Antibody mutations against a Nakamurella three-helix bundle

The target is a three-helix bundle dimerization domain-containing protein from Nakamurella sp.

Target sequence, whose residues carry no prefix: MQNVDATAHEAREIDEVMARLRERFPTVGAERIRGVVEEEHRAFDGRPIRDFVPVFVERAAIERLRRPAA

Starting antibody Fv, with heavy (H:) and light (L:) chains each numbered sequentially: VH: EVQLVESGGDLVKPGGSLKLSCAASGFTLSKYKMSWVRQTPDKRLEWVATISHGSSLIYYPDTVKGRFTISRDNAKNTLYLQMSSLKSEDTAMYYCTREDPGSEYSGNGDMYWGQGTSVTVSS VL: NIMMTQSPSSLAVSAGEKVTMNCKSSQSLLDSTYNINFLAWYQQKPGQSPKLLIYWASIRDSGVPDRFTGSGSGTDFTLTISSVQTEDLAVYYCHQGYEVYILTFGGGTKLEIK

Modelled complex:
Amino acid sequence: MQNVDATAHEAREIDEVMARLRERFPTVGAERIRGVVEEEHRAFDGRPIRDFVPVFVERAAIERLRRPAA
Amino acid sequence: EVQLVESGGDLVKPGGSLKLSCAASGFTLSKYKMSWVRQTPDKRLEWVATISHGSSLIYYPDTVKGRFTISRDNAKNTLYLQMSSLKSEDTAMYYCTREDPGSEYSGNGDMYWGQGTSVTVSS
Amino acid sequence: NIMMTQSPSSLAVSAGEKVTMNCKSSQSLLDSTYNINFLAWYQQKPGQSPKLLIYWASIRDSGVPDRFTGSGSGTDFTLTISSVQTEDLAVYYCHQGYEVYILTFGGGTKLEIK
Repeated sequence: MQNVDATAHEAREIDEVMARLRERFPTVGAERIRGVVEEEHRAFDGRPIRDFVPVFVERAAIERLRRPAA
Repeated sequence: EVQLVESGGDLVKPGGSLKLSCAASGFTLSKYKMSWVRQTPDKRLEWVATISHGSSLIYYPDTVKGRFTISRDNAKNTLYLQMSSLKSEDTAMYYCTREDPGSEYSGNGDMYWGQGTSVTVSS
Repeated sequence: NIMMTQSPSSLAVSAGEKVTMNCKSSQSLLDSTYNINFLAWYQQKPGQSPKLLIYWASIRDSGVPDRFTGSGSGTDFTLTISSVQTEDLAVYYCHQGYEVYILTFGGGTKLEIK
């Protein structure tokens, strides 16, 4: 059962993740950051429990962005 | 029902090679981060490889880097571990694992483990 | 890399006794944004795969008896079994979930029942 308010809330949290990552990685381009965040976010498509998806997305993105683009 | 079935474990001599397989059922393997974890005879659990969803990211600890290769065949829903330059310290039970970090409010979720496949490296 | 250290490596107690075991990490497992400690405890009985007991340092997984209690924060964590039962014979592992792609386990604490 999906709540429209919960979906909109998650989207805002993901936008906040991107904003924090732009601050944390100022030498990384915004397109690279968005690409990484969107890829990690898609890993959770179809998962029933979503309350902490932004936490896992942010931590995965930080781990990836510490490394140069392959 | 989620199932992971490992195979390909064997007795090999030092310097040898071996390819392990993990047949997955009950889920689409390509949508999940997958790992190999081994349990040595002293019962330590040691991570040996991770492949991301989509297979774009691959990680190894220094102990196996350059010797082991994780891969998957999405058409066969099967995960692989190619091992080369095997050493006696690679002797272990090898488990294929799937993590689901978002499902049980844990950092690594409830892991699905296979039964394991035994690798022995001995002269 | 995050290192995980468990103590003691083994212990033996009589049924009904209290058991405490410790896990230390080389860096904090606390996510201060969400106030979550990414520390889990697993139980592995002889001949079985590991089974989750405790996640986020202190929350019991479904079906885990009340005698199992997780506590601690940051770098220091404790698993306590208040009244040990014979079926608790196992090796207990802590596991950090702070890193997404790298898996790290403690060395294990082997529990024996006299």

All structures and binding effects here are computed estimates, and none has been tested by experiment.

Problem: Is it true that serine in place of H:Pro101 would leave binding to the target unaffected?

Solution: No, binding is predicted to drop. In the starting design, this CDR-H3 proline rests against the target's Phe44 and Phe56. With serine, the model cannot place the antibody reliably. A small polar side chain is probably a poor partner for those aromatic rings, so proline stays.

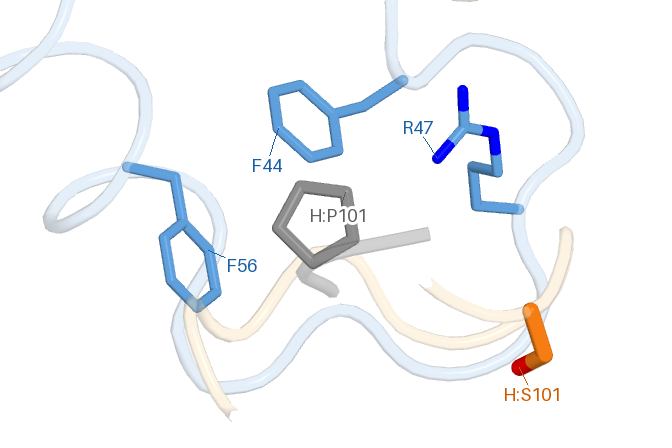
Serine (orange) in place of H:Pro101 (gray), overlaid on the earlier design's pose, with target Phe44, Arg47 and Phe56 in blue. Each close-up shows one of several predicted models, with close polar atoms joined by dashes; the text follows the consensus of the predictions, so the two can differ.

Problem: I hope you don't mind my asking, but does asparagine in place of H:Pro101 reduce how well the binder holds onto the target?

Solution: Yes, the predicted hold is reduced. Again, no dependable binding arrangement emerges. Asparagine is larger than serine but still polar, which suggests that Phe44 and Phe56 need a nonpolar neighbor.

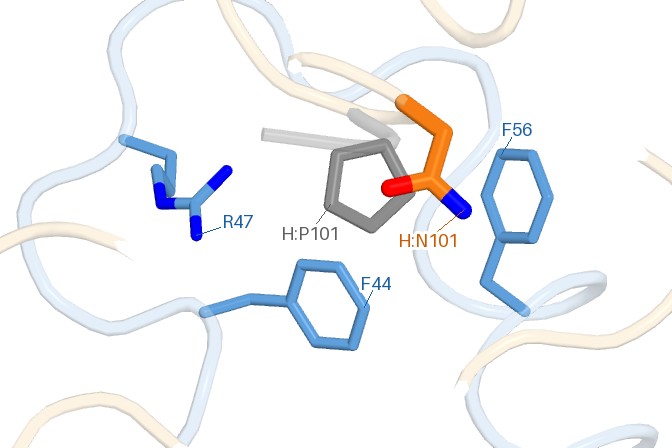
Asparagine in place of H:Pro101, with target Phe44, Arg47 and Phe56.

Problem: Is leucine in place of H:Gly102 a neutral change as far as binding goes?

Solution: Yes, it is predicted to be about neutral. This CDR-H3 glycine only grazes Ile49 and Phe56, whereas leucine settles against Phe56. The added contact brings no clear benefit, and the starting sequence remains the working design.

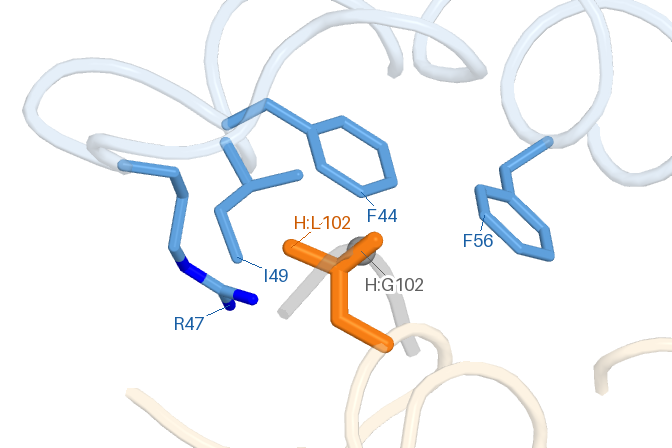
Leucine in place of H:Gly102, with target Phe44, Arg47, Ile49 and Phe56.

Problem: Does phenylalanine in place of H:Pro101 help or hurt?

Solution: It helps, by prediction, and joins the working design. Phenylalanine keeps the contacts with Phe44 and Phe56 and adds a backbone hydrogen bond to Arg47. That arginine also gains a backbone hydrogen bond with H:Lys31 and a salt bridge with H:Glu99, while L:Tyr101 now leans on Glu40. A broad nonpolar ring probably suits the aromatic patch in a way that serine and asparagine cannot.

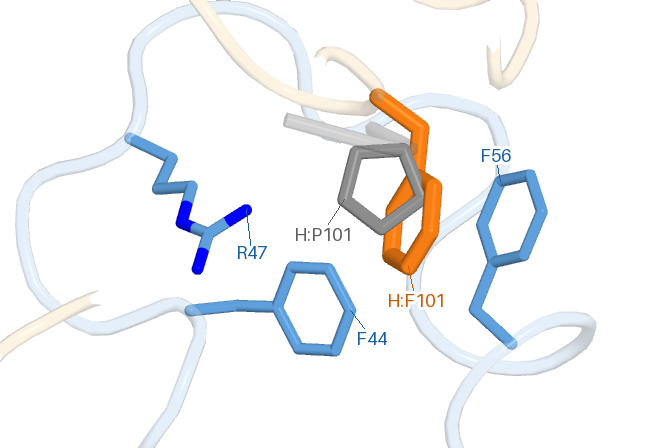
Phenylalanine in place of H:Pro101, with target Phe44, Arg47 and Phe56.

Problem: Does leucine in place of L:Val100 weaken binding?

Solution: Yes, in the model it does. Both side chains lie against Arg59 and Ala60, but leucine loses this CDR-L3 position's backbone hydrogen bond to Glu63. The H:Glu99 salt bridge with Arg47 and the L:Phe38 contact with Val55 also go. L:Glu99 moves away from the like-charged Glu63, but that is evidently too little compensation. The longer side chain may push the loop out of position, so valine stays.

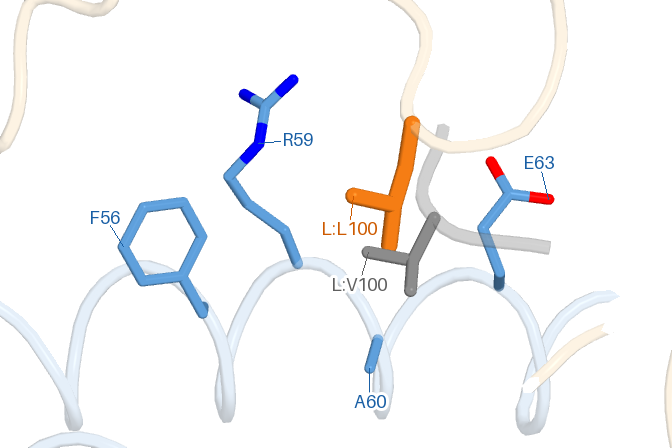
Leucine in place of L:Val100, with target Phe56, Arg59, Ala60 and Glu63.

Problem: Would you expect tryptophan in place of H:Lys33 to loosen this binder's hold on the target?

Solution: Yes, the predicted hold loosens greatly. This CDR-H1 lysine has no consistent target contact in the working design, yet tryptophan leaves the model without a credible complex. Lost contacts cannot explain that, but the bulky ring may simply not fit. Lysine stays.

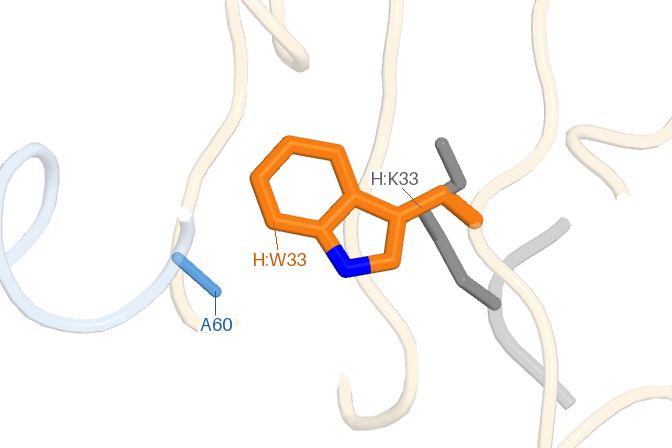
Tryptophan in place of H:Lys33, with target Ala60.

Problem: Is it true that asparagine in place of L:Phe38 would leave binding unaffected?

Solution: No, computed binding drops. The CDR-L1 phenylalanine presses against Val55 and Arg59, while asparagine offers only a hydrogen bond to Arg59. L:Tyr98 also loses its packing and backbone hydrogen bond with Arg59, and L:Tyr101 its packing with Glu40. Covering the arginine's long side chain seems to matter more here than bonding to it, and the mutation is dropped.

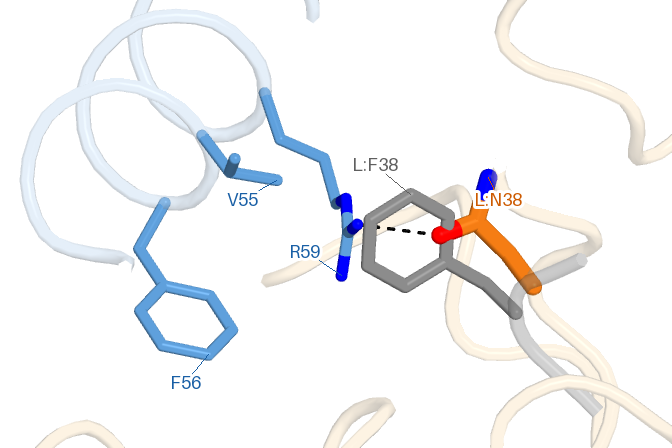
Asparagine in place of L:Phe38, with target Val55, Phe56 and Arg59.

Problem: If I may ask, does serine in place of L:Asp31 reduce the binder's hold?

Solution: Yes, the modelled hold is much reduced. This CDR-L1 aspartate forms a salt bridge with Arg59, and the serine variant finds no convincing placement on the target. Serine cannot balance the arginine's positive charge, so the pairing looks like an important anchor. Aspartate stays.

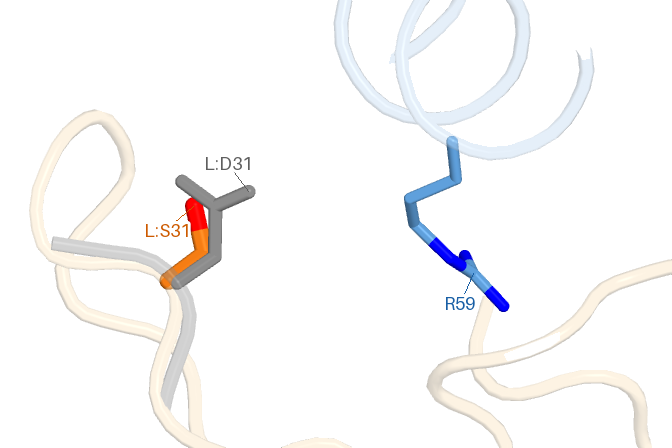
Serine in place of L:Asp31, with target Arg59.

Problem: Is phenylalanine in place of L:Tyr101 a neutral change for binding?

Solution: Yes, the prediction is roughly neutral. Without the hydroxyl, this CDR-L3 residue loses its hydrogen bond and packing with Glu40. It still lies against Glu63 and Arg64, keeps its backbone hydrogen bond to Glu63, and adds a contact with Ala60. Elsewhere, L:Tyr34 meets Glu58 and L:Glu99 forms a salt bridge with Arg67. The gains and losses appear to cancel, and the working design keeps tyrosine.

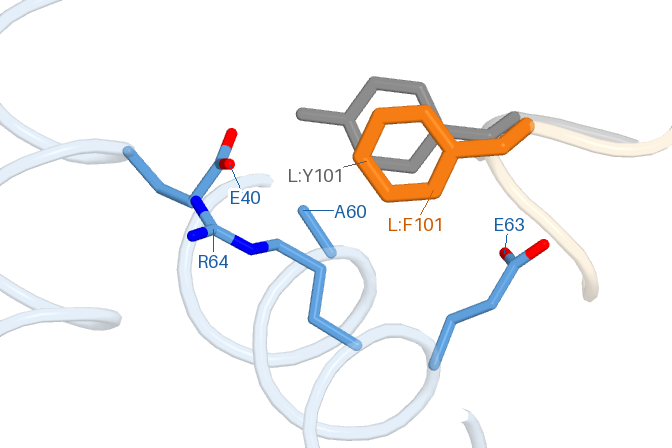
Phenylalanine in place of L:Tyr101, with target Glu40, Ala60, Glu63 and Arg64.

Problem: Does valine in place of H:His53, together with glutamate in place of H:Gly102, help or hurt?

Solution: The pair is predicted to hurt and is dropped. The CDR-H2 histidine hydrogen-bonds to the backbone of Glu39 and rests on Glu40 and Ala43, but valine reaches only Ala43. Glutamate finds no lasting partner where glycine brushed Arg47, Pro48 and Ile49. H:Phe101 now leans on Arg47 but loses its backbone hydrogen bond there and its contact with Phe56, among other shifts. Either mutation could be responsible.

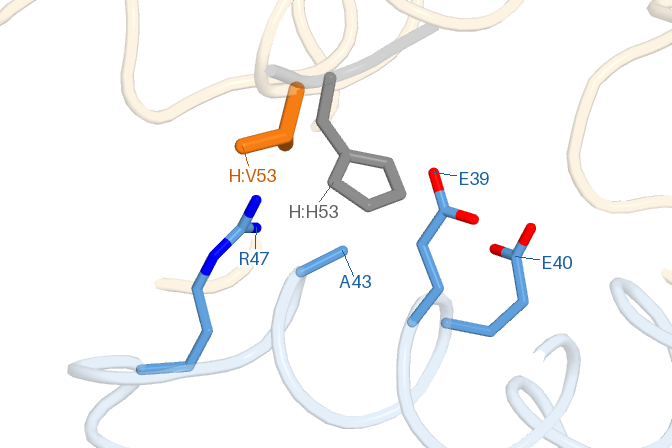
Valine in place of H:His53, with target Glu39, Glu40, Ala43 and Arg47.

Problem: Does asparagine in place of H:Lys31, together with leucine in place of L:Val100, weaken binding?

Solution: Yes, predicted binding weakens, and neither is kept. Asparagine preserves the CDR-H1 backbone hydrogen bond to Arg47, while leucine again loses the one to Glu63. H:His53 gains a hydrogen bond to Glu40, but L:Phe38 leaves Val55 and L:Tyr98 stops packing against Arg59. Leucine was unfavorable alone, making it the likelier cause, and the effect of asparagine remains unresolved.

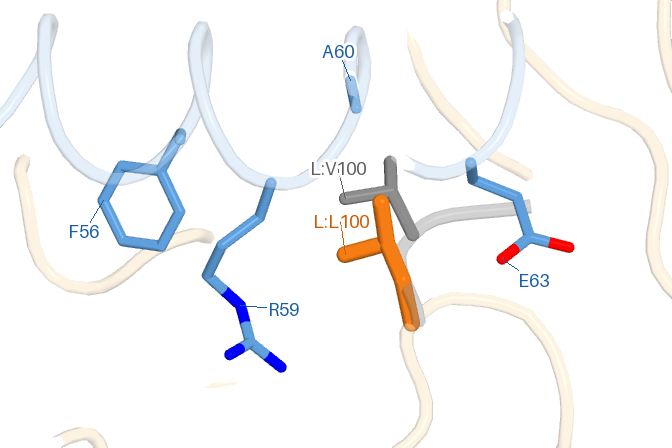
Leucine in place of L:Val100, with target Phe56, Arg59, Ala60 and Glu63.

Problem: Would you expect methionine in place of L:Phe38, together with tryptophan in place of L:Ile102, to loosen the hold?

Solution: No, the predicted hold tightens, and both enter the working design. Methionine gives up Val55 but, unlike asparagine, stays packed against Arg59. In CDR-L3, tryptophan keeps the backbone hydrogen bond to Glu63 and reaches Arg67, which also gains a salt bridge with L:Glu99. Aromatic rings often pair well with arginine, but this trial alone cannot divide the credit.

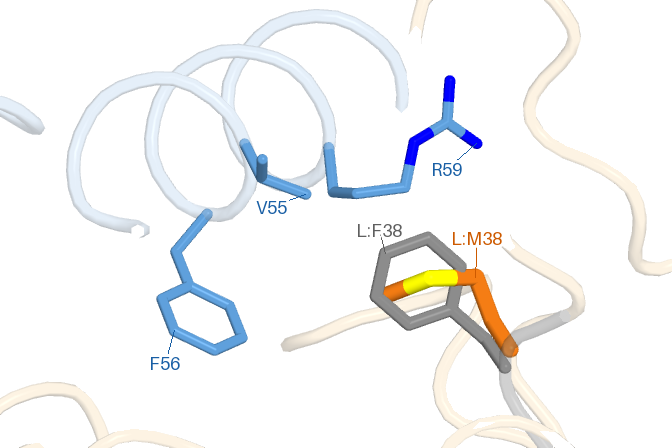
Methionine in place of L:Phe38, with target Val55, Phe56 and Arg59.

Problem: Is it true that leucine in place of L:Tyr98 would leave binding unaffected?

Solution: No, binding is predicted to rise, and leucine is carried forward. Both residues pack against Arg59 from CDR-L3, but tyrosine's hydrogen bond to that arginine gives way to one made by leucine's backbone. The smaller side chain may let the loop sit more snugly, although such similar contacts do not fully explain the gain.

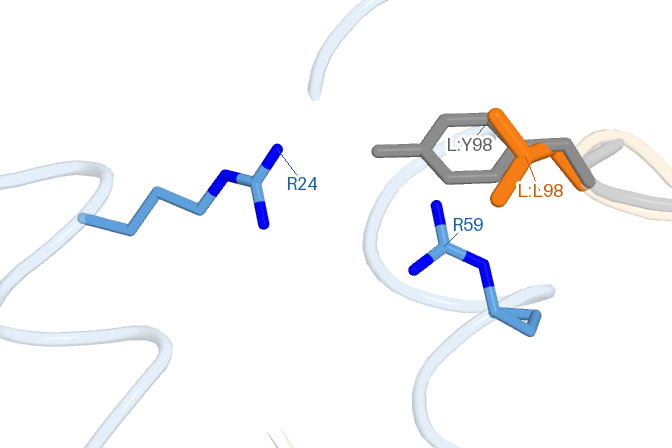
Leucine in place of L:Tyr98, with target Arg24 and Arg59.

Problem: May I ask whether tryptophan in place of H:Lys33 reduces the hold of the present working design?

Solution: Yes, the computed hold falls sharply, and lysine stays. By now the lysine forms a salt bridge with Glu40, and tryptophan again yields no trustworthy complex. Since the same thing happened when that bridge was absent, crowding is the more consistent explanation.

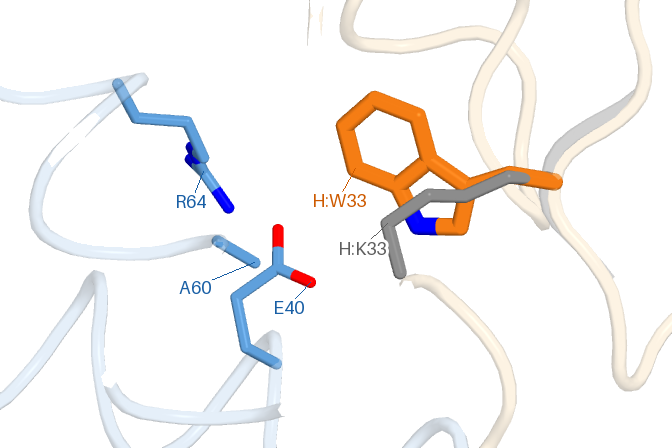
Tryptophan in place of H:Lys33, overlaid on the earlier design's pose, with target Glu40, Ala60 and Arg64.

Problem: Is isoleucine in place of L:Trp102 a neutral change?

Solution: No, it is predicted to be detrimental. The backbone hydrogen bond to Glu63 survives, but the packing against Arg67 disappears, as does a hydrogen bond between that arginine and the framework residue L:Asn1. This reversal isolates tryptophan's contribution, which probably comes from its broad ring reaching Arg67. Tryptophan stays.

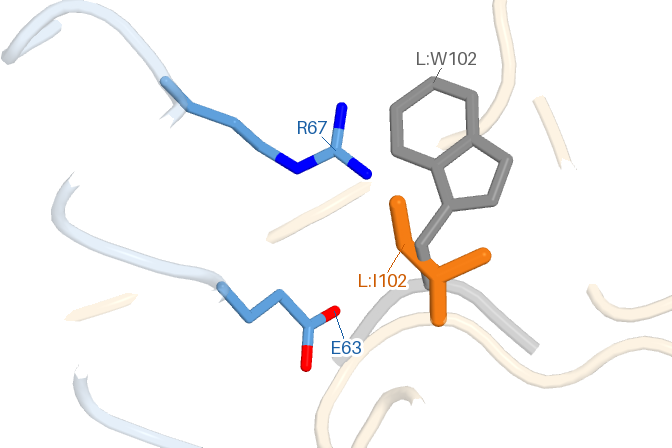
Isoleucine in place of L:Trp102, with target Glu63 and Arg67.

Problem: Does asparagine in place of H:Lys33 help or hurt?

Solution: Neither, as far as the prediction shows, and lysine is retained. Asparagine loses the Glu40 salt bridge and makes no regular contact of its own. Its neighbors adjust: H:His53 shifts its hydrogen bond from Glu39's backbone to Glu40, L:Tyr101 trades packing on Glu40 for Ala60, and H:Tyr59 meets Arg67. The charge appears dispensable, which supports bulk as the trouble with tryptophan here.

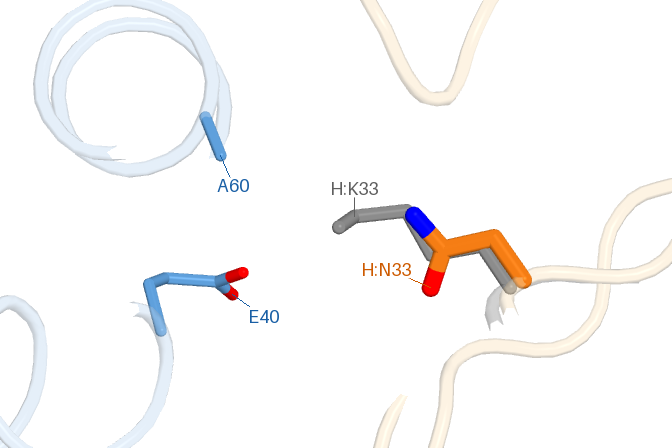
Asparagine in place of H:Lys33, with target Glu40 and Ala60.

Problem: Does histidine in place of H:Tyr32 weaken binding?

Solution: No, modelled binding looks unaffected. Either ring rests against Arg47 from CDR-H1, so a smaller flat side chain seems sufficient. The working design keeps tyrosine.

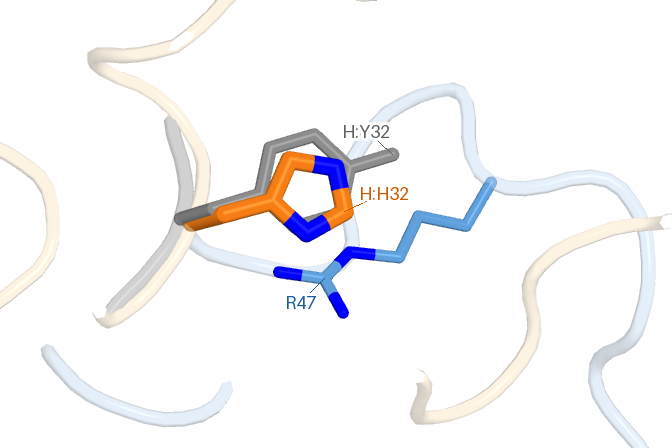
Histidine in place of H:Tyr32, with target Arg47.

Problem: Would you expect histidine in place of L:Met38 to loosen the hold?

Solution: No, the predicted hold is essentially unchanged, and methionine stays. Histidine packs against Arg59 as methionine does. Some polarity therefore seems acceptable here, provided the side chain still covers the arginine, which asparagine did not.

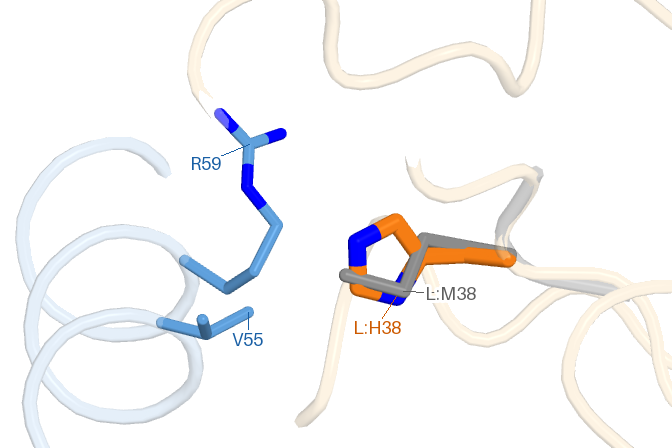
Histidine in place of L:Met38, with target Val55 and Arg59.

The best design overall carries phenylalanine in place of H:Pro101, methionine in place of L:Phe38, leucine in place of L:Tyr98 and tryptophan in place of L:Ile102. It is predicted to bind far better than the starting antibody, with moderate confidence in the modelled interface.

Final sequence: VH: EVQLVESGGDLVKPGGSLKLSCAASGFTLSKYKMSWVRQTPDKRLEWVATISHGSSLIYYPDTVKGRFTISRDNAKNTLYLQMSSLKSEDTAMYYCTREDFGSEYSGNGDMYWGQGTSVTVSS VL: NIMMTQSPSSLAVSAGEKVTMNCKSSQSLLDSTYNINMLAWYQQKPGQSPKLLIYWASIRDSGVPDRFTGSGSGTDFTLTISSVQTEDLAVYYCHQGLEVYWLTFGGGTKLEIK

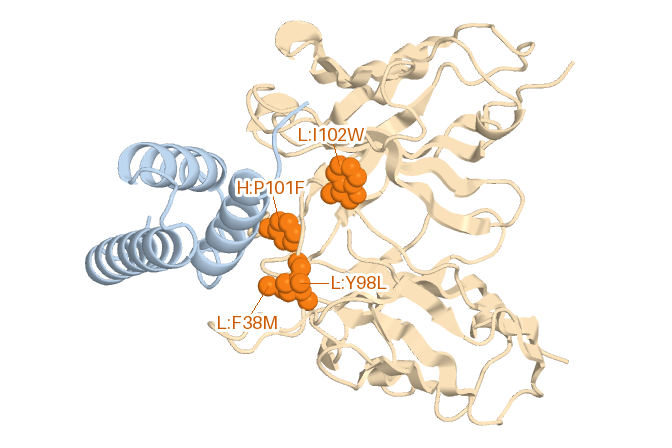
The whole final complex, with the target in pale blue, the binder in pale orange and side chains that differ from the start as orange spheres.

The predictions favor a binder that covers the target's aromatic patch and engages its arginines. Phe44 and Phe56 prefer a large nonpolar partner, here H:Phe101, with Arg47 held alongside by backbone hydrogen bonds and H:Glu99. Arg59 wants a negative charge from L:Asp31 and close packing from L:Leu98 and from methionine or histidine at L:38. Glu63 takes backbone hydrogen bonds from CDR-L3, where compact L:Val100 is preferred, and Arg67 favors the broad ring of L:Trp102.

The predictions disfavor serine or asparagine at H:101, tryptophan at H:33, serine at L:31, asparagine at L:38 and leucine at L:100, as well as valine at H:53 combined with glutamate at H:102. There is more freedom around Glu40, where either the H:Lys33 salt bridge or the L:Tyr101 hydrogen bond can go with little predicted change.